# Changing a minibinder against a ChrR-like cupin

The target is a ChrR-like cupin domain-containing protein from Alphaproteobacteria.

Target sequence: MRRMARPHIEWIQAQALPWQHDAIAARDGADAKILSRDDATGAVSCIIRYPAGYSRDPEWLAADEEFWVLDGGIAIDGVEYGEHTYAHLPKDMPRSGFSSANGAAVLTFFSATPVATQGGQGRAFDERRLVRRLAAADNIWDGDFAAMGLQSMASTARMRRLRTDPDTGEITYLTATIAFRQGERSERHPVVQEFFLISGELAGDLGTMQSGAYCWRPPFFKHAPYGSPTGTLLLFRSVGGPQTTDWEDPDQPFTWQPDHKPVLPPDLAPLMAKPWPRPERY

Starting binder: GRELSREDFMTIMRYVSLVMLQLIEVDSEAVEILKKRAYRIFEAWEDNDKEDEAFEQIELLLDEAEEFKEILKENGVDLTIVIKMIEFLEKVLA

In silico complex, binder last:
Amino acid sequence: MRRMARPHIEWIQAQALPWQHDAIAARDGADAKILSRDDATGAVSCIIRYPAGYSRDPEWLAADEEFWVLDGGIAIDGVEYGEHTYAHLPKDMPRSGFSSANGAAVLTFFSATPVATQGGQGRAFDERRLVRRLAAADNIWDGDFAAMGLQSMASTARMRRLRTDPDTGEITYLTATIAFRQGERSERHPVVQEFFLISGELAGDLGTMQSGAYCWRPPFFKHAPYGSPTGTLLLFRSVGGPQTTDWEDPDQPFTWQPDHKPVLPPDLAPLMAKPWPRPERY
Amino acid sequence: GRELSREDFMTIMRYVSLVMLQLIEVDSEAVEILKKRAYRIFEAWEDNDKEDEAFEQIELLLDEAEEFKEILKENGVDLTIVIKMIEFLEKVLA
Repeated sequence: MRRMARPHIEWIQAQALPWQHDAIAARDGADAKILSRDDATGAVSCIIRYPAGYSRDPEWLAADEEFWVLDGGIAIDGVEYGEHTYAHLPKDMPRSGFSSANGAAVLTFFSATPVATQGGQGRAFDERRLVRRLAAADNIWDGDFAAMGLQSMASTARMRRLRTDPDTGEITYLTATIAFRQGERSERHPVVQEFFLISGELAGDLGTMQSGAYCWRPPFFKHAPYGSPTGTLLLFRSVGGPQTTDWEDPDQPFTWQPDHKPVLPPDLAPLMAKPWPRPERY
Repeated sequence: GRELSREDFMTIMRYVSLVMLQLIEVDSEAVEILKKRAYRIFEAWEDNDKEDEAFEQIELLLDEAEEFKEILKENGVDLTIVIKMIEFLEKVLA
């Protein structure tokens, strides 16, 4: 089967992946964990670890740079991005300085191979795609679950929309759920759903995910029901178009002690042979 | 032979999703038809031996898209997306 550019990952704990020095050429001098890559376009989902004192001269990128700061901080163009802050910086936009005084770990999505060009001019860029800075500390959780067919979640969760692509309808958003939320139904989506479990524990039909869990879920893969003893904070991206939801009866009822049966390509499967304990770090 | 590329499949799913968001406010039966059609296209496309079936399902989607356009028109909804979808499906089937 030749169908998807990226393999099905459901799921990998980022803690199981190696830090690779210089893995992202546009961020040389930093380490990265590669979560998923599209070899045809160079689009890549990763966690980048910037060392303290990291800096870059003025530059622009041939790809969008979308990120959520997991730990520490970075500064770009005088804007400070601390823990739990978000940006979407369009391709061709000039970046007149990039630094990390104290180091950082940053969940990062490049829309294509992020070729960097030195210089402060950049090119004309699509300002509609710019999200300069959003912070979880702002406590603006006013997203509408109904717009994605998720209205049943509104009683036990909140959503914050971070980005909507003006042409494709692709969305990046956060969900925050209460402790002991328990779903009753399975779901499918006609586009890719990519997500990262920022905090909490999530029990589901394929096992129990811990914070640091990463998924690249192909179209129409049946998943859920889910529940969490801790509550969760999740970052989701829909890839290919907007997220809509088709709800179904589950194959099995929800359980707090699911069997461990992640779906992974053969090269990653050994890393998730056993359930993961509560993680200490990324 | 004729092949449905990953990029064309994903573009179809994008249009399906965008049109579904418009229909969800006006016609729940149309939404269910669209969901089923999208899944049948995916099922056939996933299997290399069923490429002809995938194109047959796309032909059915094109017929249904004309019906969705009429529904949206009757409800005063912008037709740009559904028209682009129809044009794209015609290109894929050419």

Every structure and every effect on binding here is computed by a predictive model, not measured.

## I24E

The first mutant puts glutamate in place of I24, a residue on the binder's first helix with no stable contact to the target. Predicted binding is greatly improved, and this becomes the running best.

E24 only grazes the target's A146, while binder M10 gains a contact with target P219. These small differences do not readily explain so large a gain.

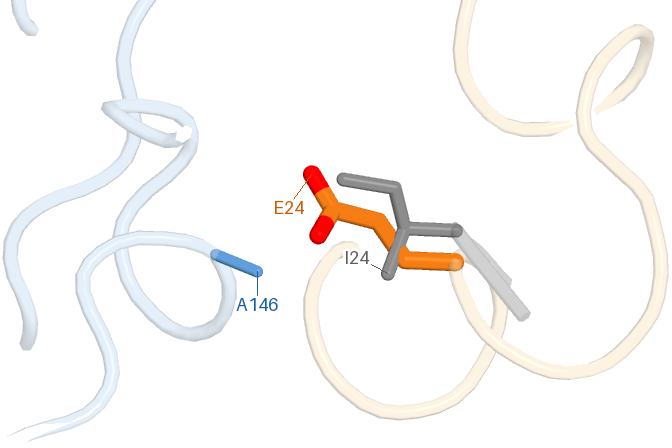
I24E near target A146, with the old side chain in gray, the new one in orange and the target in blue. Here and below, any dashes link polar atoms that lie close in one sampled model; the discussion ignores those that don't recur across predictions.

## W45K

W45, on the binder's second helix, lies against the target's R2 and M4 and makes a backbone hydrogen bond to R2. Changing it to lysine is strongly disfavored by the calculation.

The mutant cannot be placed on the target with confidence. Tryptophan's broad ring may support the target's N-terminal stretch in a way that a thin, charged chain cannot.

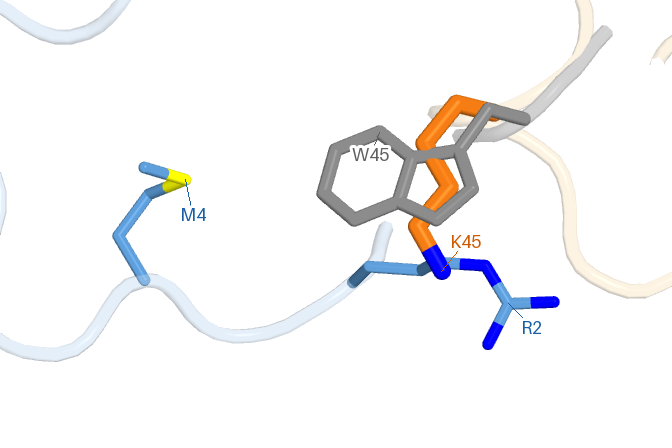
W45K laid onto the earlier design's pose, with target R2 and M4.

## M20E and N48E

Two binder residues become glutamate: M20, which rests on target T244 from the first helix, and N48, a loop residue that brushes target R2. The pair is predicted to strengthen binding, and both changes join the running best.

E20 keeps the T244 contact and adds a hydrogen bond to it, despite sitting near the target's negatively charged D246. E48 settles against R2. Either could help, and this mutant cannot separate them.

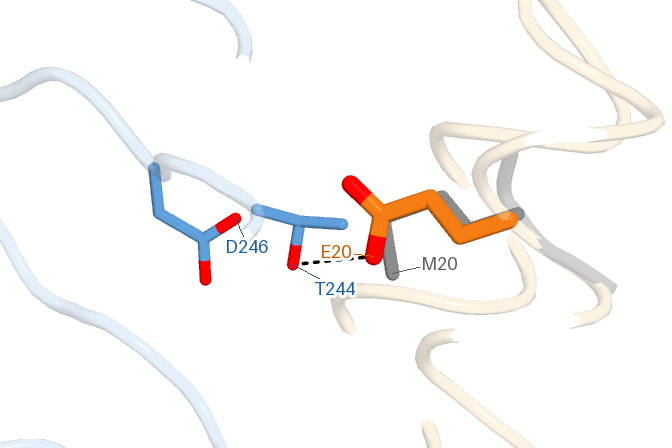
M20E with target T244 and D246.

## L18Y

L18, on the binder's first helix, touches the target's P242. With tyrosine here, the mutant is far inferior by the score.

Y18 still reaches P242 and hydrogen bonds to the backbone of target T168 and G169. Elsewhere, binder M10 loses target P219, and binder E46 loses target M1. The larger, more polar side chain may shift the helix at a cost that new hydrogen bonds do not repay.

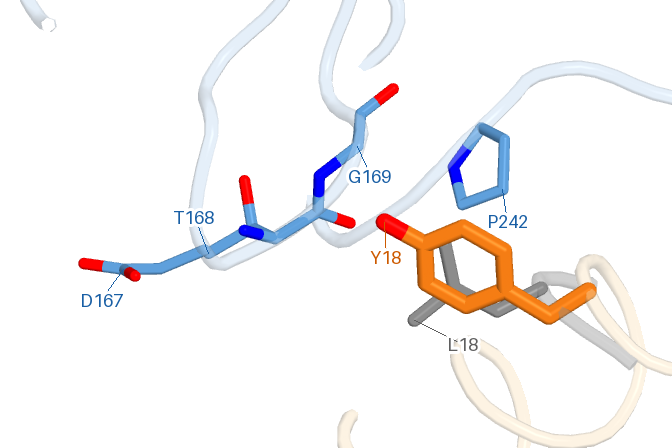
L18Y with target D167, T168, G169 and P242.

## M13V and L18Q

This mutant shortens the first helix's M13, which sits against target P190 and F220, to valine. It also swaps L18, the neighbor of target P242, for glutamine. Predicted binding is reduced, so neither is kept.

V13 touches target P190 and V191 but misses F220. Q18 retains P242 and hydrogen bonds to the target backbone at D167 and T168. The lost aromatic contact, the added polarity at position 18, or both could be responsible.

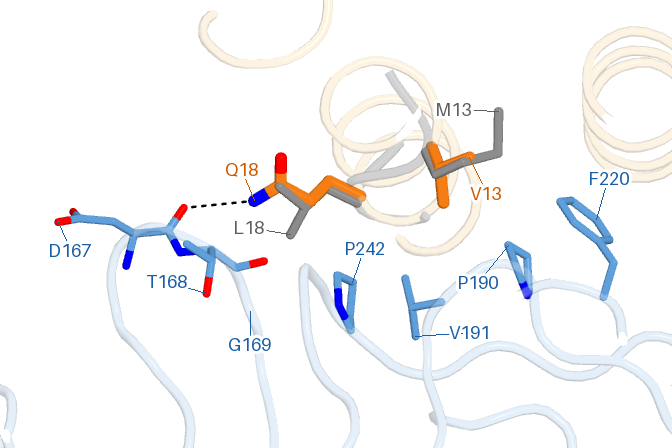
M13V and L18Q with target D167, T168, P190, V191, F220 and P242.

## Y39W and F42Y

On the binder's second helix, Y39 contacts target R188 and F220, and F42 contacts target M1 and F220. They become tryptophan and tyrosine, respectively. Predicted binding is essentially unchanged, and the running best stands.

W39 keeps both partners, while Y42 keeps only F220. Different aromatic rings seem able to cover this patch about equally well.

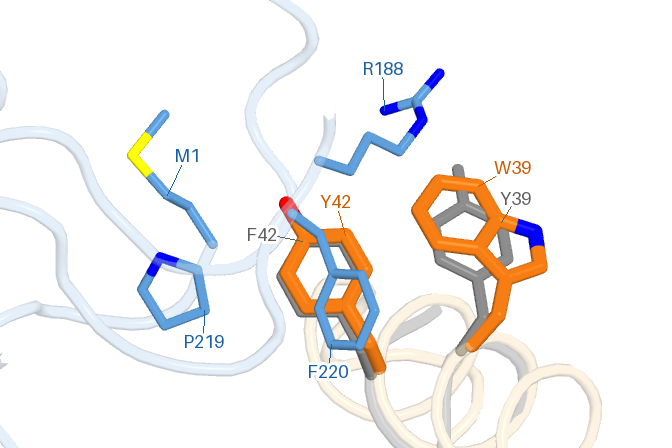
Y39W and F42Y with target M1, R188, P219 and F220.

## Y39F

Here binder Y39, lying against target R188 and F220, loses its hydroxyl to become phenylalanine. The calculation has no real preference, so tyrosine stays.

F39 touches the same two residues, suggesting that the ring does the work and the hydroxyl adds little.

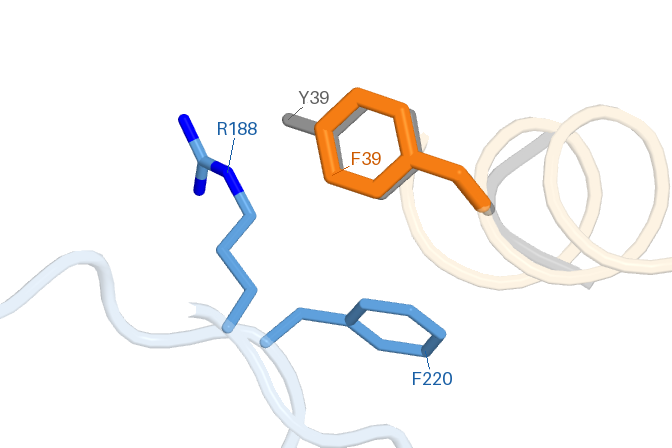
Y39F with target R188 and F220.

## D47L

Leucine replaces D47, a binder loop residue in glancing contact with target R2. By the score, the mutant is about level with the running best, and it is not carried forward.

L47 finds no lasting partner, although binder D49 gains a salt bridge to target R3. Position 47 probably lies too far toward the edge to matter much.

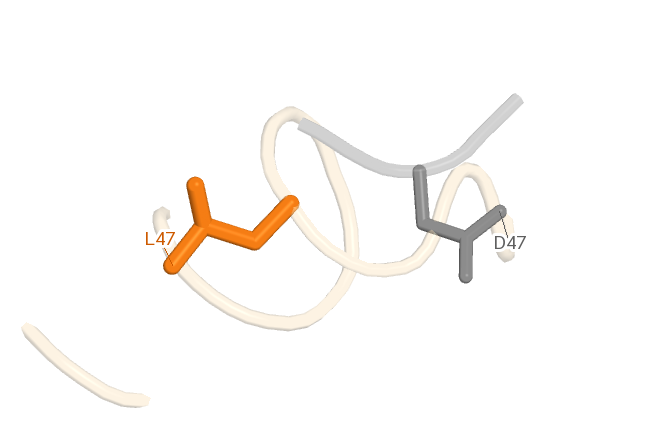
D47L, with the old binder laid onto the new pose and no target residue near enough to draw.

## M13Y

Binder M13, nestled against target P190 and F220, now becomes tyrosine. This change is predicted to weaken binding sharply.

No reliable bound arrangement emerges, so there are no new contacts to inspect. A plausible reading is that flexible methionine fits a space that cannot take a rigid, bulky ring.

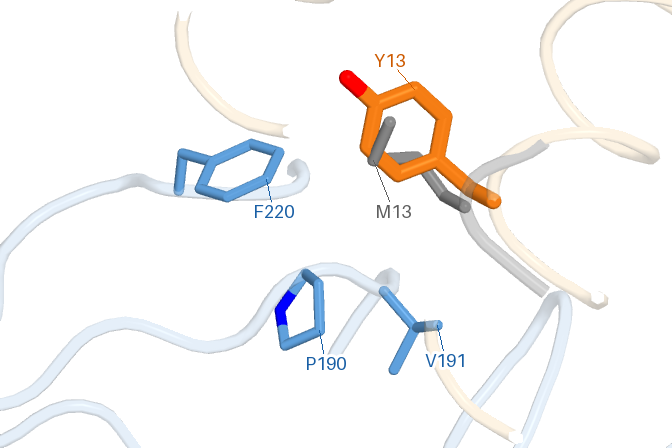
M13Y with target P190, V191 and F220.

## R14H

R14 extends from the binder's first helix to lie along target T168, G240 and G241. With histidine in its place, predicted binding is greatly reduced.

The binder's position on the target again becomes uncertain. Histidine is shorter and mostly uncharged, so it probably cannot match arginine's reach toward the backbone of these glycines.

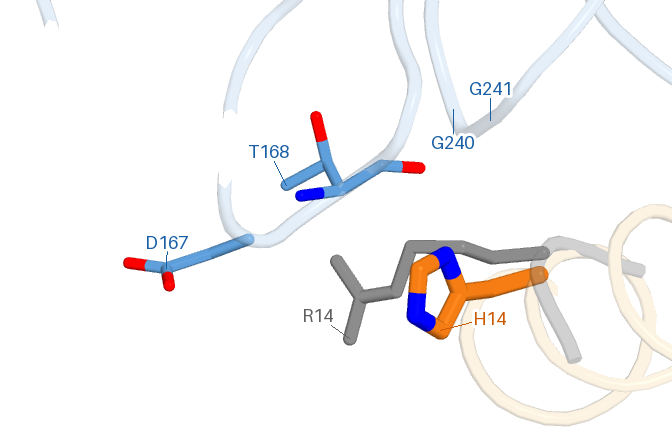
R14H with target D167, T168, G240 and G241.

## R6E

Early in the binder's first helix, R6 leans on target M4 and A5. Glutamate reverses its charge. The calculation favors this mutant, which becomes the running best.

E6 stays against M4 and forms a hydrogen bond to the backbone of A5. Unlike arginine's side chain, a carboxylate can accept a bond from a backbone NH, which may explain the gain. Negative charge may also suit the target's arginine-rich N-terminus.

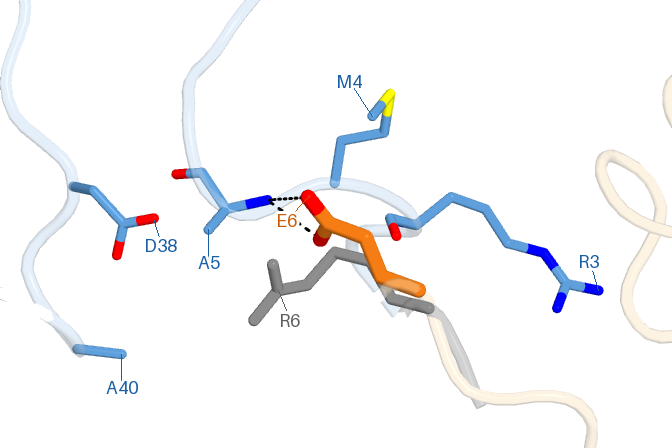
R6E with target R3, M4, A5, D38 and A40.

## F42Y

Binder F42, which touches target F220 in the running best, becomes tyrosine, this time alone. Predicted binding stays about the same, and phenylalanine is retained.

Y42 meets F220 too, so the extra hydroxyl appears to be tolerated without contributing.

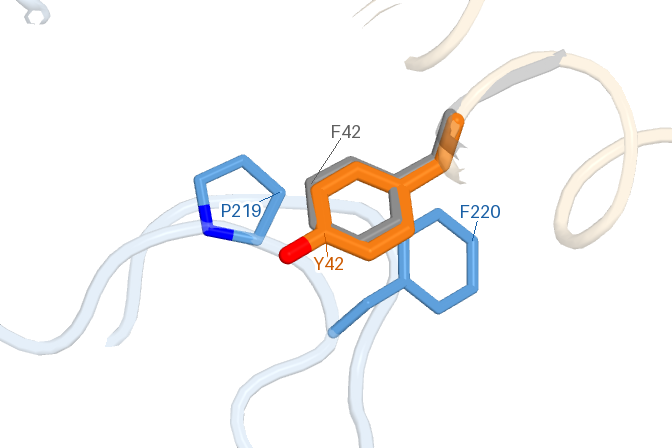
F42Y with target P219 and F220.

## L18Y and Y39L

This mutant puts tyrosine at binder L18, beside target P242, and leucine at binder Y39, beside target R188 and F220. It is inferior to the running best by the score.

Y18 again hydrogen bonds to the backbone of target T168 and G169, while L39 keeps F220 but loses R188. The earlier result for L18Y makes it a likely contributor, but the effect of Y39L alone is unknown.

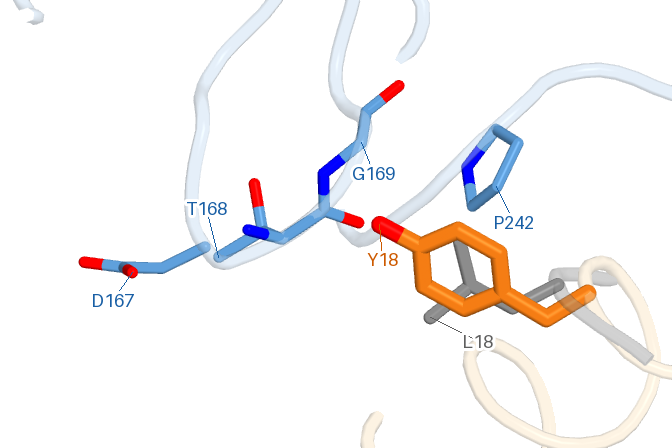
L18Y with target D167, T168, G169 and P242.

## F42L

Leucine replaces binder F42, removing a ring that lies against target F220. The change is predicted to weaken binding and is dropped.

L42 still touches F220, as binder A38 now does, but binder F9 loses target P219. Since tyrosine is tolerated here and leucine is less suitable, a broad aromatic face seems to matter.

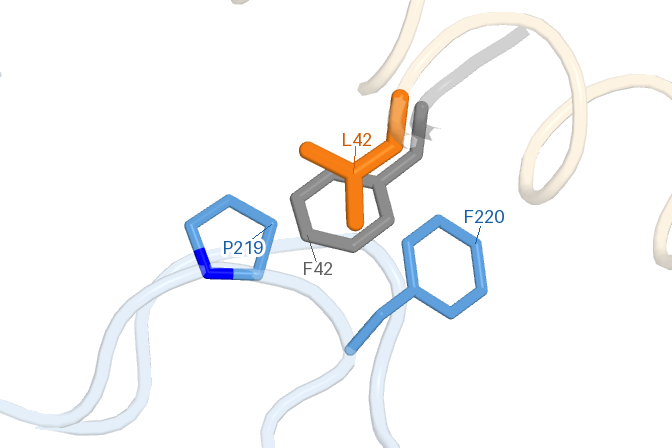
F42L with target P219 and F220.

## S17E

S17, a small residue on the binder's first helix, sits against target P242. Changing it to glutamate is disfavored by the calculation.

E17 reaches target P190, V191, P242 and T244, hydrogen bonding to both the backbone and side chain of T244, while binder M10 loses target M4. Placing a charge among largely nonpolar neighbors may cost more than those bonds return.

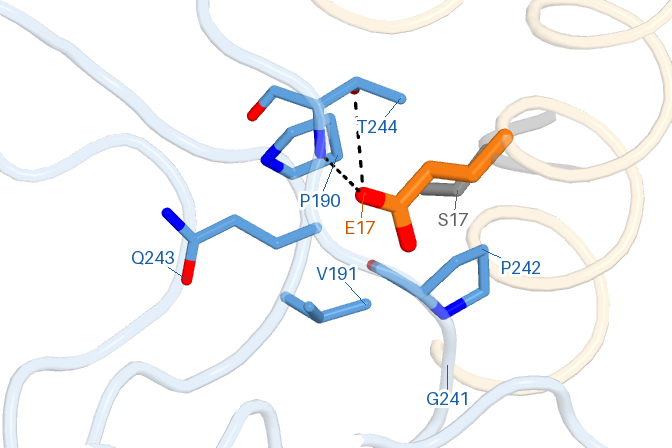
S17E with target P190, V191, G241, P242, Q243 and T244.

## The overall best: R6E, M20E, I24E and N48E

The best design carries four changes to glutamate. Its complex is modelled with confidence, and its predicted binding is greatly improved over the start.

Final binder: GRELSEEDFMTIMRYVSLVELQLEEVDSEAVEILKKRAYRIFEAWEDEDKEDEAFEQIELLLDEAEEFKEILKENGVDLTIVIKMIEFLEKVLA

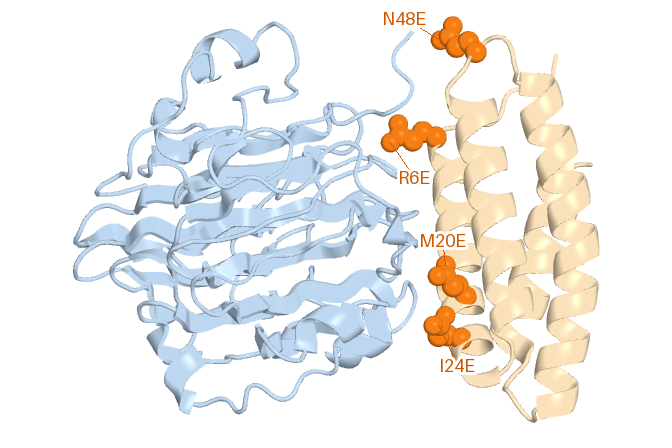
The whole final complex, with the target in pale blue, the binder in pale orange and side chains that differ from the start as orange spheres.

## What this target wants

The predictions favor a first helix that fits closely against the target's loops. It carries flexible M13 against target P190 and F220, long R14 along target T168, G240 and G241, and small S17 and nonpolar L18 against target P242. Binder F9, M10 and L21 add nonpolar contacts, though none is varied here.

On the second helix, the predictions favor an aromatic ring at position 42, facing target F220. Position 39 accepts tyrosine or phenylalanine, and tryptophan alongside F42Y. Tryptophan is strongly preferred to lysine at 45, although it is not among the final model's contacts. Binder K35, also untested, forms a salt bridge with target D246.

Around this core, glutamate is favored at binder positions 6 and 24, and at 20 and 48 as a pair. The predictions argue against bringing that charge into position 17, putting tyrosine at 13 or 18, shortening R14 to histidine, or trading the ring at 42 for leucine. At positions 17 and 18, they favor the original compact side chains even over replacements that make extra hydrogen bonds.